Interviewer: The surface this binder covers is a stretch of strands and neighbouring loops on the phage tail tube protein, TTP, from Morganellaceae.

The target sequence is: MAYNIPNGSRVYIANKYGDEIKITSASNAEEVVLMVESATGIAKGDIVHVSSGWKKASGAYRVKAVTEKNITLEGLDTTDKNTFPVGGGAGSLKKVLAWEVMPQVMTLSTEGGE

The starting minibinder, 78 residues long, is: DDSHLSAEELIEKFADETNSIIKELQKKTGEEISHYIENKKVFKELAKNKKALRLYLRQMIKDLRKFLRKKYPAAYNQ

Predicted structure:
């Protein structure tokens, strides 16, 4: 038995980066805003690797918006102050320069059952 | 046994497992490795059938391990 998966999730893997940019602070917001000294070299649609004082915020994210000193990340909600204590979001980020894409699963096998 | 978990808990377990896989690989290779998952909204659509979601997430983990084994063979060939 098999399931056809609609436009599935993709996993991207990378190990090449641009220069590190210091994050001076991070907002508590539904879409986190990272404050940096200069966002030069970062553009909307880039993927950045974030190393945050908030452990749950560390990881790779797509950039939703950029100003001179602010970078807004897609898909990171930092409103829970128990998980993301005020003032704890400083750290660093860097642009990911190259990605390899894991092949997408389009059909599932239900071996031994549904 | 994750049959009692909610769809949201299954997705969280998947995220934790992928992070653990990458962390272990970083330790073995000495490289910093990033992973990014695009189109996570498909998980919500699959959540309408929790068995389908569970199978999808398990298959993604299998595919991730297979992909990483090919990309970093020294880390997996002891």
């Amino acid at each position: 038995m098999a399931y056809n998966i609609p436009n599935g999730s993709r996993v991207y893997i990378a190990n090449k980066y641009g220069d590190e940019i210091k994050i001076t602070s991070a907002s508590n917001a539904e879409e986190v805003v990272l404050m940096v000294e200069s966002a030069t070299g970062i553009a909307k649609g880039d993927i950045v690797h974030v190393s945050s004082g908030w452990k749950k915020a560390s990881g790779a994210y797509r950039v939703k918006a950029v100003t001179e000193k602010n970078i807004t990340l897609e898909g990171l909600d930092t409103t829970d102050k128990n998980t993301f204590p005020v003032g704890g979001g400083a750290g660093s980020l860097k642009k990911v320069l190259a990605w390899e894409v894991m092949p997408q699963v389009m059909t599932l096998s239900t071996e031994g059952g549904e | 046994d994750d049959s009692h978990l909610s769809a949201e808990e299954l997705i969280e377990k998947f995220a934790d497992e992928t992070n653990s896989i990458i962390k272990e690989l970083q330790k073995k290779t000495g490289e910093e490795i990033s992973h990014y998952i695009e189109n996570k909204k498909v998980f919500k659509e699959l959540a309408k059938n929790k068995k389908a979601l569970r199978l999808y997430l398990r298959q993604m983990i299998k595919d991730l391990r297979k992909f990483l084994r090919k990309k970093y063979p020294a880390a997996y060939n002891q």

How do they meet?

Designer: All the structures and outcomes here are computed predictions, untested by experiment. A binder strand pairs with a target strand, with binder Ser34, Tyr36 and Glu38 making backbone hydrogen bonds to target Ala14, Tyr12 and Arg10. The binder's third helix lies against target Tyr3, Ile5, Ile13 and Met102. Each variant is built on, and compared with, the best design so far, which we call the working design.

Interviewer: Binder Lys51 grazes target Glu114, and binder Leu64 rests on target Met102. Does K51Q/L64Y make a better or a worse binder?

Designer: A worse one, by prediction. Gln51 only brushes target Gly113, while Tyr64 lies against target Val11 and Ile13 instead of Met102. The larger ring may sit awkwardly between helix and target, though the two changes can't be separated.

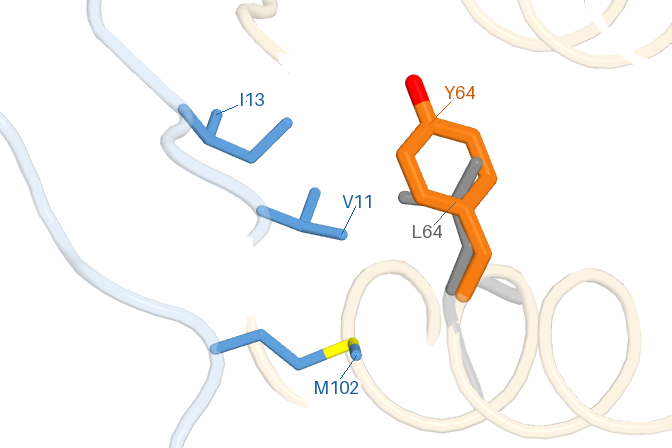
L64Y beside target Val11, Ile13 and Met102, with the old side chain gray, the new one orange and target residues blue. These views use one predicted model apiece and draw its polar contacts as dashes; the text goes by what most predictions agree on, which may be fewer bonds.

Interviewer: How would you characterise the impact of E32M/L64Q/Y72S on the bound state?

Designer: Binder Glu32 touches target Tyr17 and forms a salt bridge with Lys94, Leu64 meets target Met102, and Tyr72 skims target Asn15. The variant's bound state is predicted to be destabilised. Met32 trades the salt bridge for packing against target His49 and Lys94, Gln64 still meets Met102, and Ser72 has no lasting contact. A polar amide at 64 may suit that greasy methionine less than leucine does.

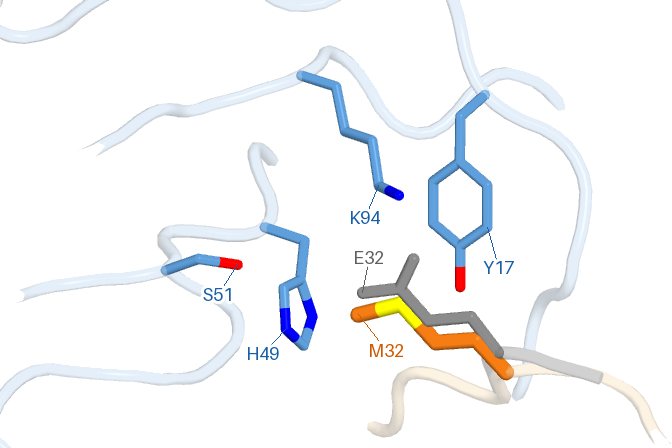
E32M with target Tyr17, His49 and Lys94.

Interviewer: What consequence does E38D/Y56E/L64K have for binding?

Designer: Binder Glu38 pairs with target Arg62 and hydrogen-bonds to Tyr12. Tyr56 contacts target Ile5 and the Ser9 backbone, and Leu64 sits on target Met102. Predicted binding becomes far weaker. No reliable bound arrangement emerges, so I can't describe new contacts. Shortening the acid while putting charges at two packing positions plausibly removes too much support.

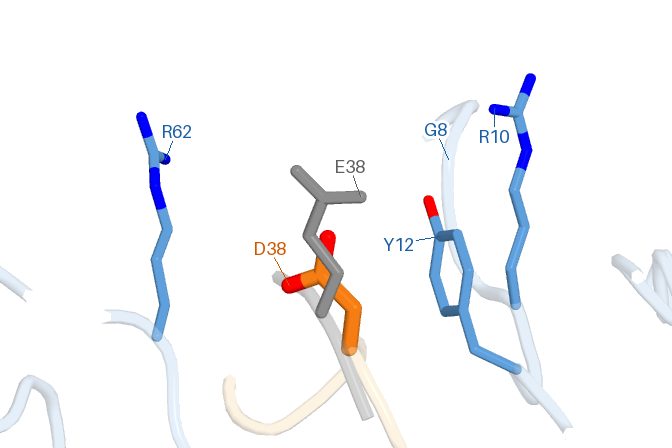
E38D with target Arg10, Tyr12 and Arg62.

Interviewer: Is Y36I/I37F/M60I harmful or helpful?

Designer: Binder Tyr36 nestles among target Tyr12, Ile47, Ala60, Tyr61, Arg62 and Trp99. Ile37 lightly touches the target around Val11, and Met60 meets target Ser9. The changes are harmful, the predictions suggest. Phe37 gains packing against target Val11, but Ile36 loses target Ile47, Arg62 and Trp99, and Ile60 merely grazes target Met102. The lost packing may outweigh the gain.

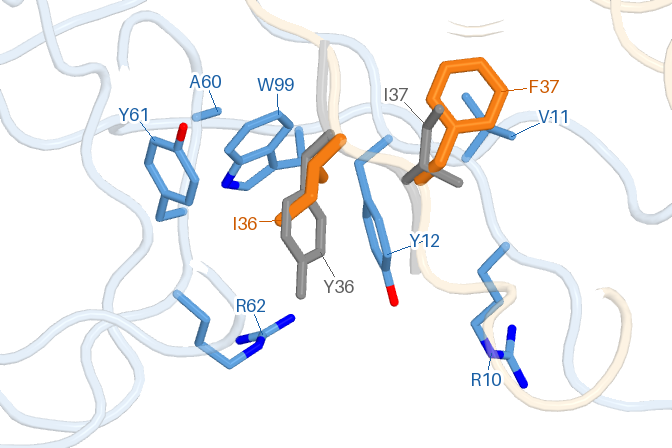
Y36I/I37F with target Val11, Tyr12, Tyr61 and Trp99.

Interviewer: I'm thinking about E32M/A52I. Binder Glu32 has its salt bridge to target Lys94, and Ala52 hardly reaches target Leu108. Worth it?

Designer: Not for binding, which is expected to stay about the same. Met32 lies against target Tyr17, His49 and Lys94, and Ile52 reaches target Tyr3 and Thr110. Added packing may roughly offset the lost charge pair. The starting sequence remains the working design.

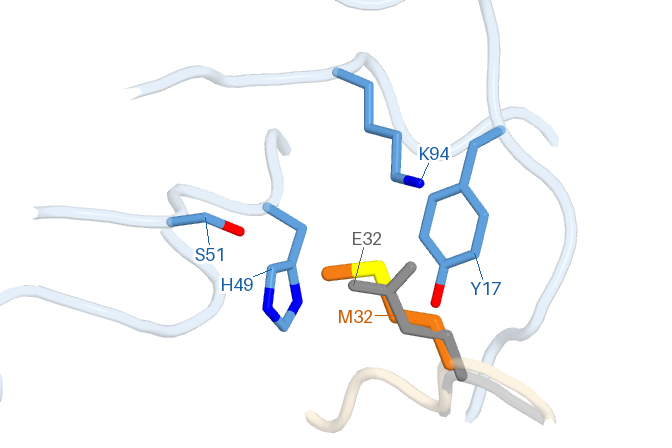
E32M among target Tyr17, His49, Ser51 and Lys94.

Interviewer: Could you assess whether E31Q/E32L/Y36L gives a better or a worse binder?

Designer: Binder Glu31 hydrogen-bonds to target Asn15, Glu32 meets target Tyr17 and Lys94, and Tyr36 occupies the patch around target Ile47. The prediction is a better binder, and this becomes the working design. Gln31 keeps the hydrogen bond, and Leu32 rests on target Tyr17 and His49 without the salt bridge. Leu36 retains target Tyr12, Ile47, Ala60 and Tyr61. Leucine may fit that largely nonpolar patch more comfortably, but any of the three changes could contribute.

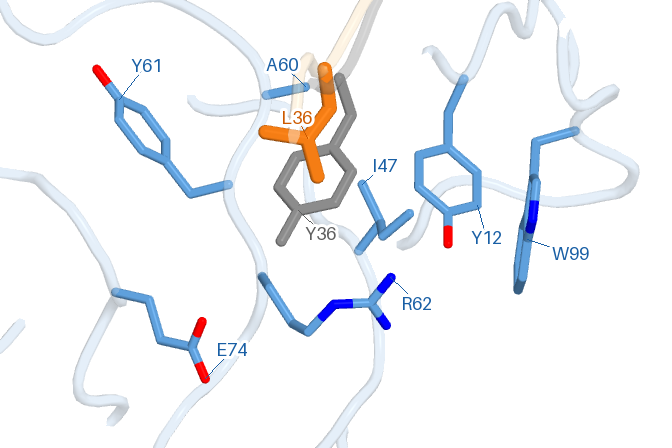
Y36L with target Tyr12, Ile47, Ala60 and Tyr61.

Interviewer: Binder His35 skims target Tyr12, Ile13 and Ala60, Leu36 sits in that patch, and Met60 now just brushes target Ser9, Val11 and Met102. How does H35Y/L36M/M60R affect the bound state?

Designer: It is strongly destabilised in the model. Tyr35 remains a glancing contact, Met36 adds target Arg62, and Arg60 touches target Val105 and hydrogen-bonds to the Ser9 and Pro103 backbones. Those contacts don't explain the loss. One possibility is the cost of burying arginine's charge without an acidic partner.

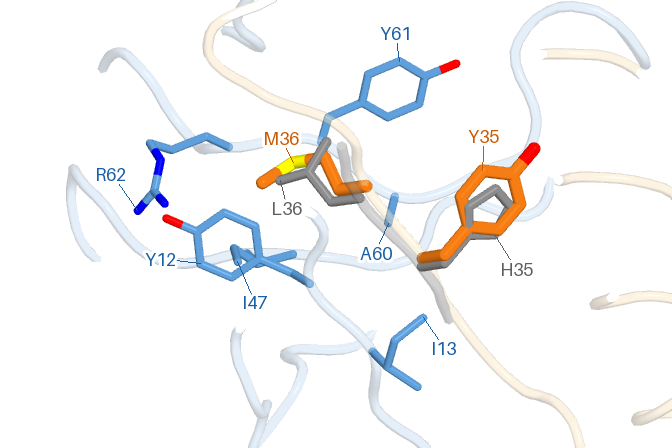
H35Y/L36M with target Tyr12, Ile13, Ile47 and Arg62.

Interviewer: What does I22V/L36F/K51E do to binding?

Designer: Binder Ile22 and Lys51 make only faint contact, with target Ile13 and Glu111 respectively, while Leu36 holds the patch around target Ile47. Computed binding becomes weaker. Val22 loses its contact, Glu51 grazes target Tyr3, and Phe36 keeps the patch and adds target Trp99. The rigid ring may fit less well despite its reach, though the contacts don't settle the cause.

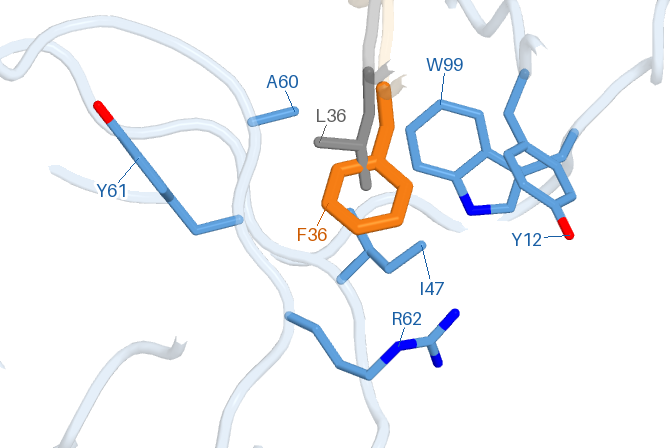
L36F with target Tyr12, Ile47, Tyr61 and Trp99.

Interviewer: Binder Ile33 lies loosely near target Ala14, Glu38 engages target Tyr12 and Arg62, and Asn39 touches target Ser9. Does I33L/E38D/N39F help or harm?

Designer: It harms predicted binding greatly. Leu33 stays loose, and Phe39 finds no steady partner. Asp38 keeps its backbone bond to target Arg10 but loses Tyr12 and the Arg62 salt bridge. Aspartate has the same charge with one carbon less, so reach probably matters, alongside the contact lost at 39.

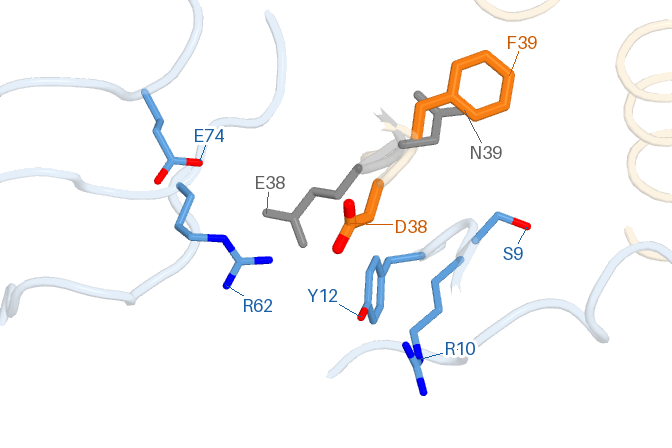
E38D/N39F with target Ser9, Arg10, Tyr12 and Arg62.

Interviewer: Binder Leu32 rests on target Tyr17 and His49, and Leu36 on the patch around target Ile47. Is L32E/L36F worth making?

Designer: Probably not, as binding is predicted to fall. Glu32 regains the salt bridge to target Lys94 and hydrogen-bonds to His49, while Phe36 adds target Arg62 and Trp99. However, binder Glu38 stops packing against target Tyr12. Both variants with Phe36 fare worse, hinting that leucine fits better, but neither changes that position alone.

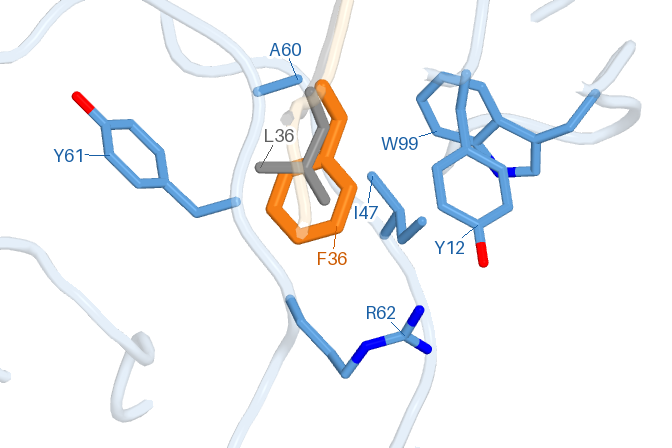
L36F among target Tyr12, Ile47, Arg62 and Trp99.

Interviewer: Would L36N/L55K/F67Y leave us with a better or a worse binder?

Designer: Binder Leu36 covers the same patch, Leu55 touches target Thr110, and Phe67 lies on target Ile13, Glu100 and Met102. A far worse binder is predicted. Asn36 hydrogen-bonds to the target Ala60 backbone but gives up packing against Ile47, Ala60 and Tyr61. Lys55 only skims target Gly112, while Tyr67 adds target Pro103 and a hydrogen bond to Glu100. New polar bonds apparently don't repay the lost hydrophobic contact.

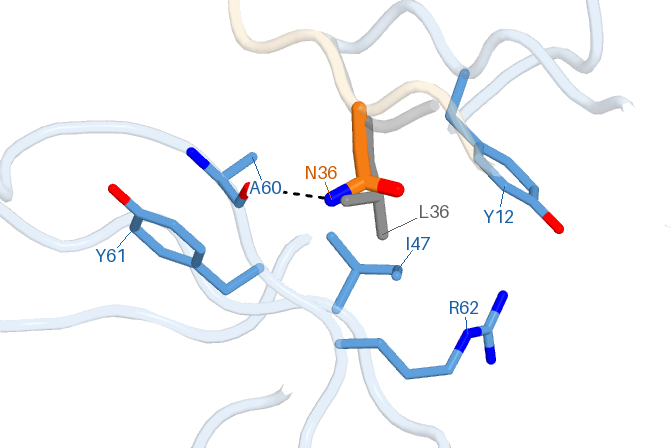
L36N with target Tyr12, Ile47, Ala60 and Tyr61.

Interviewer: What is the impact of Y56K/K71R/Y72N on the bound state?

Designer: Binder Tyr56 lies against target Ile5 and Leu108 and hydrogen-bonds to Ser9. Lys71 touches target Ile13 and pairs with Glu100, and Tyr72 grazes target Asn15. The modelled bound state is destabilised. Lys56 keeps only Ile5, Arg71 keeps only the salt bridge, and Asn72 has no stable contact. Thinner packing along the third helix is a likely cause.

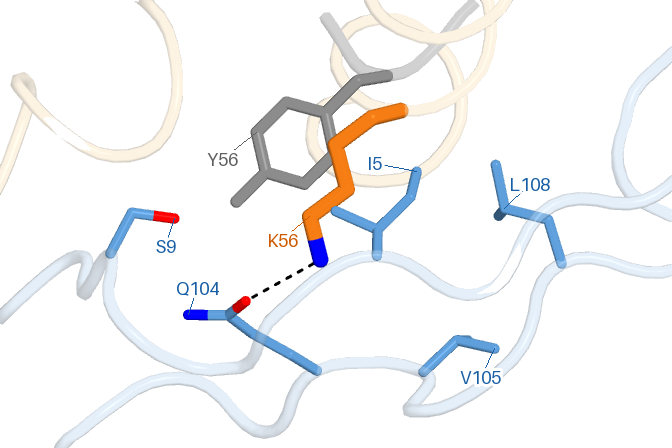
Y56K with target Ile5, Ser9 and Leu108.

Interviewer: Binder His35 is in light contact around target Ile13, Ile37 meets target Val11, and Lys71 spans target Ile13 and Glu100. What follows for binding from H35Y/I37V/K71L?

Designer: Predicted binding becomes stronger, and all three changes enter the working design. Tyr35 settles against Ile13, Val37 keeps Val11, and Leu71 touches Ile13 and Glu100 without a salt bridge. More nonpolar cover over target Ile13 may be worth more than that charge pair. H35Y also appears in the unfavourable variant with L36M/M60R, so its own contribution is uncertain.

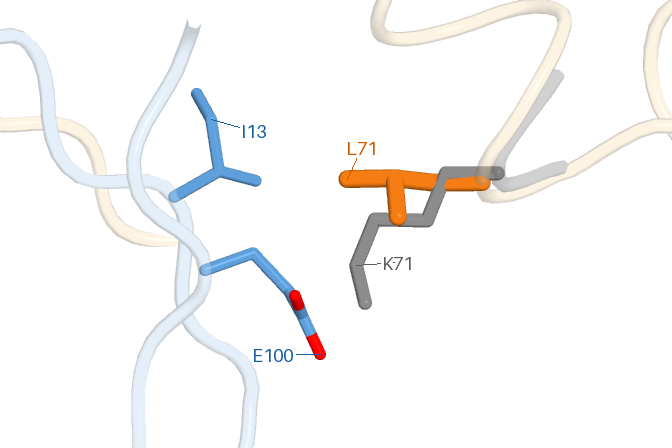
K71L with target Ile13 and Glu100.

Interviewer: Binder Lys41 has no regular partner on the target, and Ala52 now touches target Tyr3. Is K41S/A52I harmful or helpful?

Designer: Helpful, according to the predictions, so both are carried forward. Ser41 also lacks a steady contact, and Ile52 stays on Tyr3. Elsewhere, binder Asn39 gains hydrogen bonds to target Asn7 and Ser9, though some packing against target Ile5 and Pro6 goes. The binder may seat better on this loop. A52I brings no predicted gain alongside E32M, so I can't credit it alone.

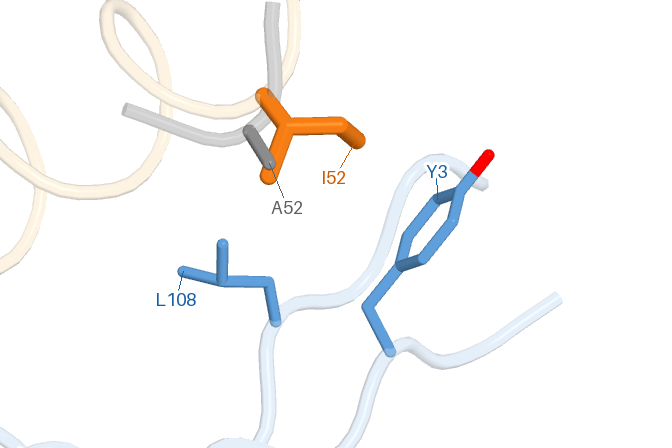
A52I with target Tyr3 and Leu108.

Interviewer: How about E38Y/N39T? Worth it?

Designer: Binder Glu38 bonds to target Tyr12 and Arg62, although it sits near the like charge of target Glu74. Asn39 hydrogen-bonds to target Asn7, Gly8 and Ser9. So is it worth it? Probably not, since binding is predicted to fall sharply. Tyr38 replaces the Arg62 salt bridge with a hydrogen bond, and Thr39 simply leans on Ser9. Losing the charge pair and the loop's hydrogen bonds together probably loosens this end of the strand.

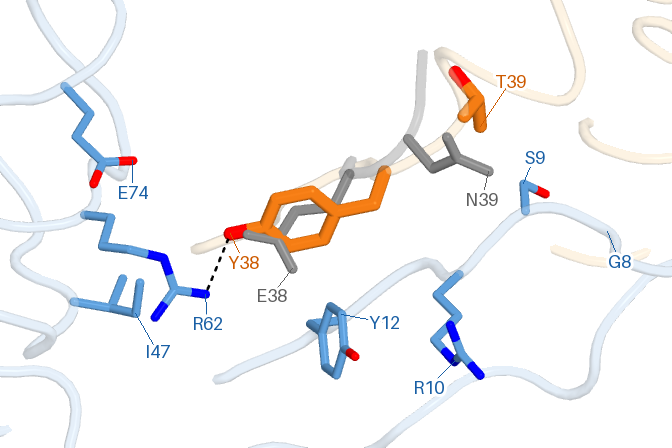
E38Y/N39T with target Ser9, Tyr12, Arg62 and Glu74.

Interviewer: Binder Ile22 scarcely reaches target Ile13, Arg58 lies against target Glu114, and Asp63 against target Met102. Is the binder better or worse with I22Y/R58L/D63H?

Designer: Worse, as modelled. Tyr22 now presses on Ile13 and His63 adds target Val105, but Leu58 loses Glu114, and binder Tyr72 loses a hydrogen bond to target Asn15. Removing a positive charge near Glu114 may cost something, or the larger residue at 22 may disturb the binder's fold.

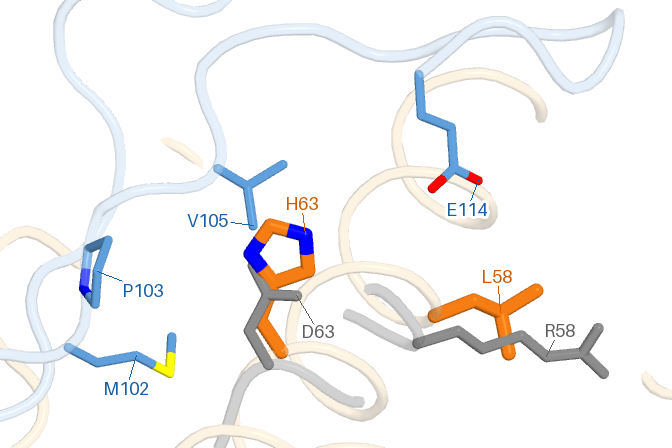
R58L/D63H with target Met102, Val105 and Glu114.

Interviewer: Binder Glu38 has its bonds to target Tyr12 and Arg62, and Arg58 its contact with target Glu114. How does the bound state respond to E38A/R58I?

Designer: It is predicted to be less stable. Ala38 keeps the strand pairing and still touches Tyr12, but can make neither the side-chain hydrogen bond nor the salt bridge. Ile58 has no persistent contact. This fits the earlier losses involving both positions, without showing which matters more.

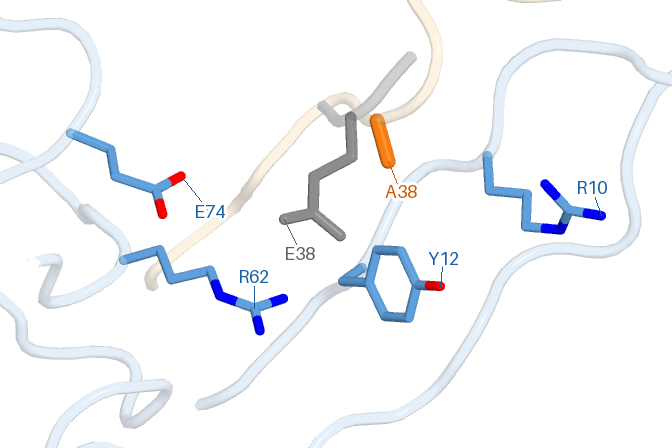
E38A with target Arg10, Tyr12, Arg62 and Glu74.

Interviewer: What consequence does Y35W/L36I/V42H have for binding?

Designer: In this working design, binder Tyr35 only skims target Tyr12, Ile13 and Ala60. Leu36 rests on target Ile47, Ala60 and Tyr61, and Val42 on target Gly8 and Ser9. Binding is expected to weaken. Trp35 remains peripheral, Ile36 adds target Tyr12 and Trp99, and His42 hydrogen-bonds to target Ser9 and the Pro6 backbone. Binder Asn39 loses its bond to target Asn7, so histidine may disturb that loop, but the contacts give no clear explanation.

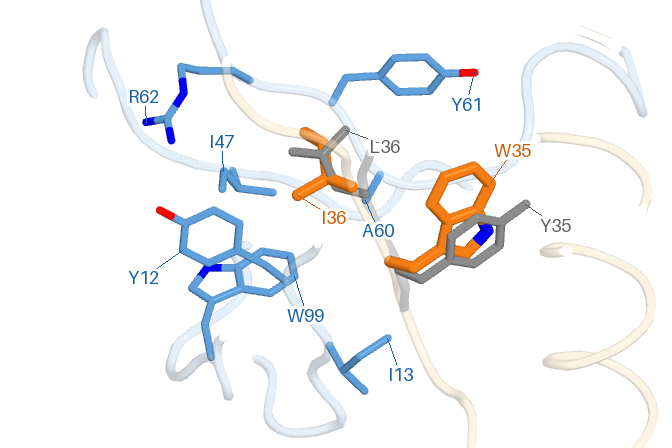
Y35W/L36I with target Tyr12, Ile13, Ile47 and Trp99.

Interviewer: Which design comes out best overall?

Designer: The one carrying E31Q/E32L/H35Y/Y36L/I37V/K41S/A52I/K71L. It is predicted to bind far better than the start, and its interface is modelled with confidence.

Its sequence is: DDSHLSAEELIEKFADETNSIIKELQKKTGQLISYLVENKSVFKELAKNKKILRLYLRQMIKDLRKFLRKLYPAAYNQ

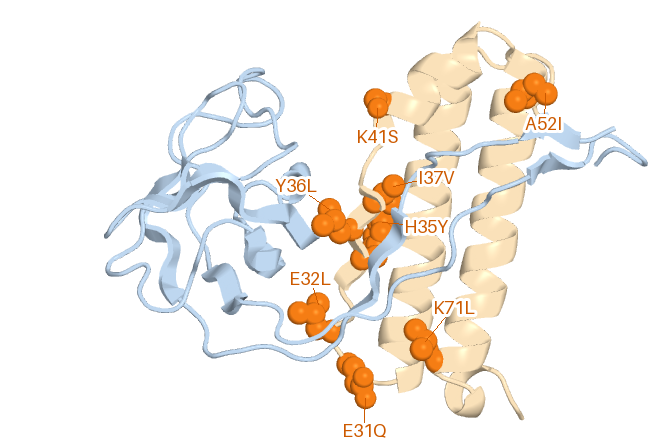
The whole final complex, with the target pale blue, the binder pale orange and side chains that differ from the start as orange spheres.

Interviewer: So what does this target want from a binder?

Designer: The predictions favour a paired strand, with binder positions 34, 36 and 38 bonded to the backbones of target Ala14, Tyr12 and Arg10. They favour leucine at 36, against target Ile47, Ala60 and Tyr61, and glutamate at 38, with the charge and length to reach target Arg62. Asparagine at 39 supplies hydrogen bonds to the target loop from Asn7 to Ser9.

Around that strand they favour nonpolar cover: binder Leu32 on target Tyr17 and His49, binder Ile52 on target Tyr3, binder Tyr56 on target Ile5 and Leu108, and binder Leu64, Phe67, Leu68 and Leu71 across the surface formed by target Met102 and Ile13. Binder Arg58 seems worth keeping near target Glu114.

They argue against replacing binder Glu38 or Asn39, putting a polar, aromatic or beta-branched residue at 36, or introducing charges at 56, 60 or 64. Since every variant combines changes, these preferences are inferences. Extra contacts often accompany weaker predicted binding here, so how well a side chain fits appears to matter more than how much it touches.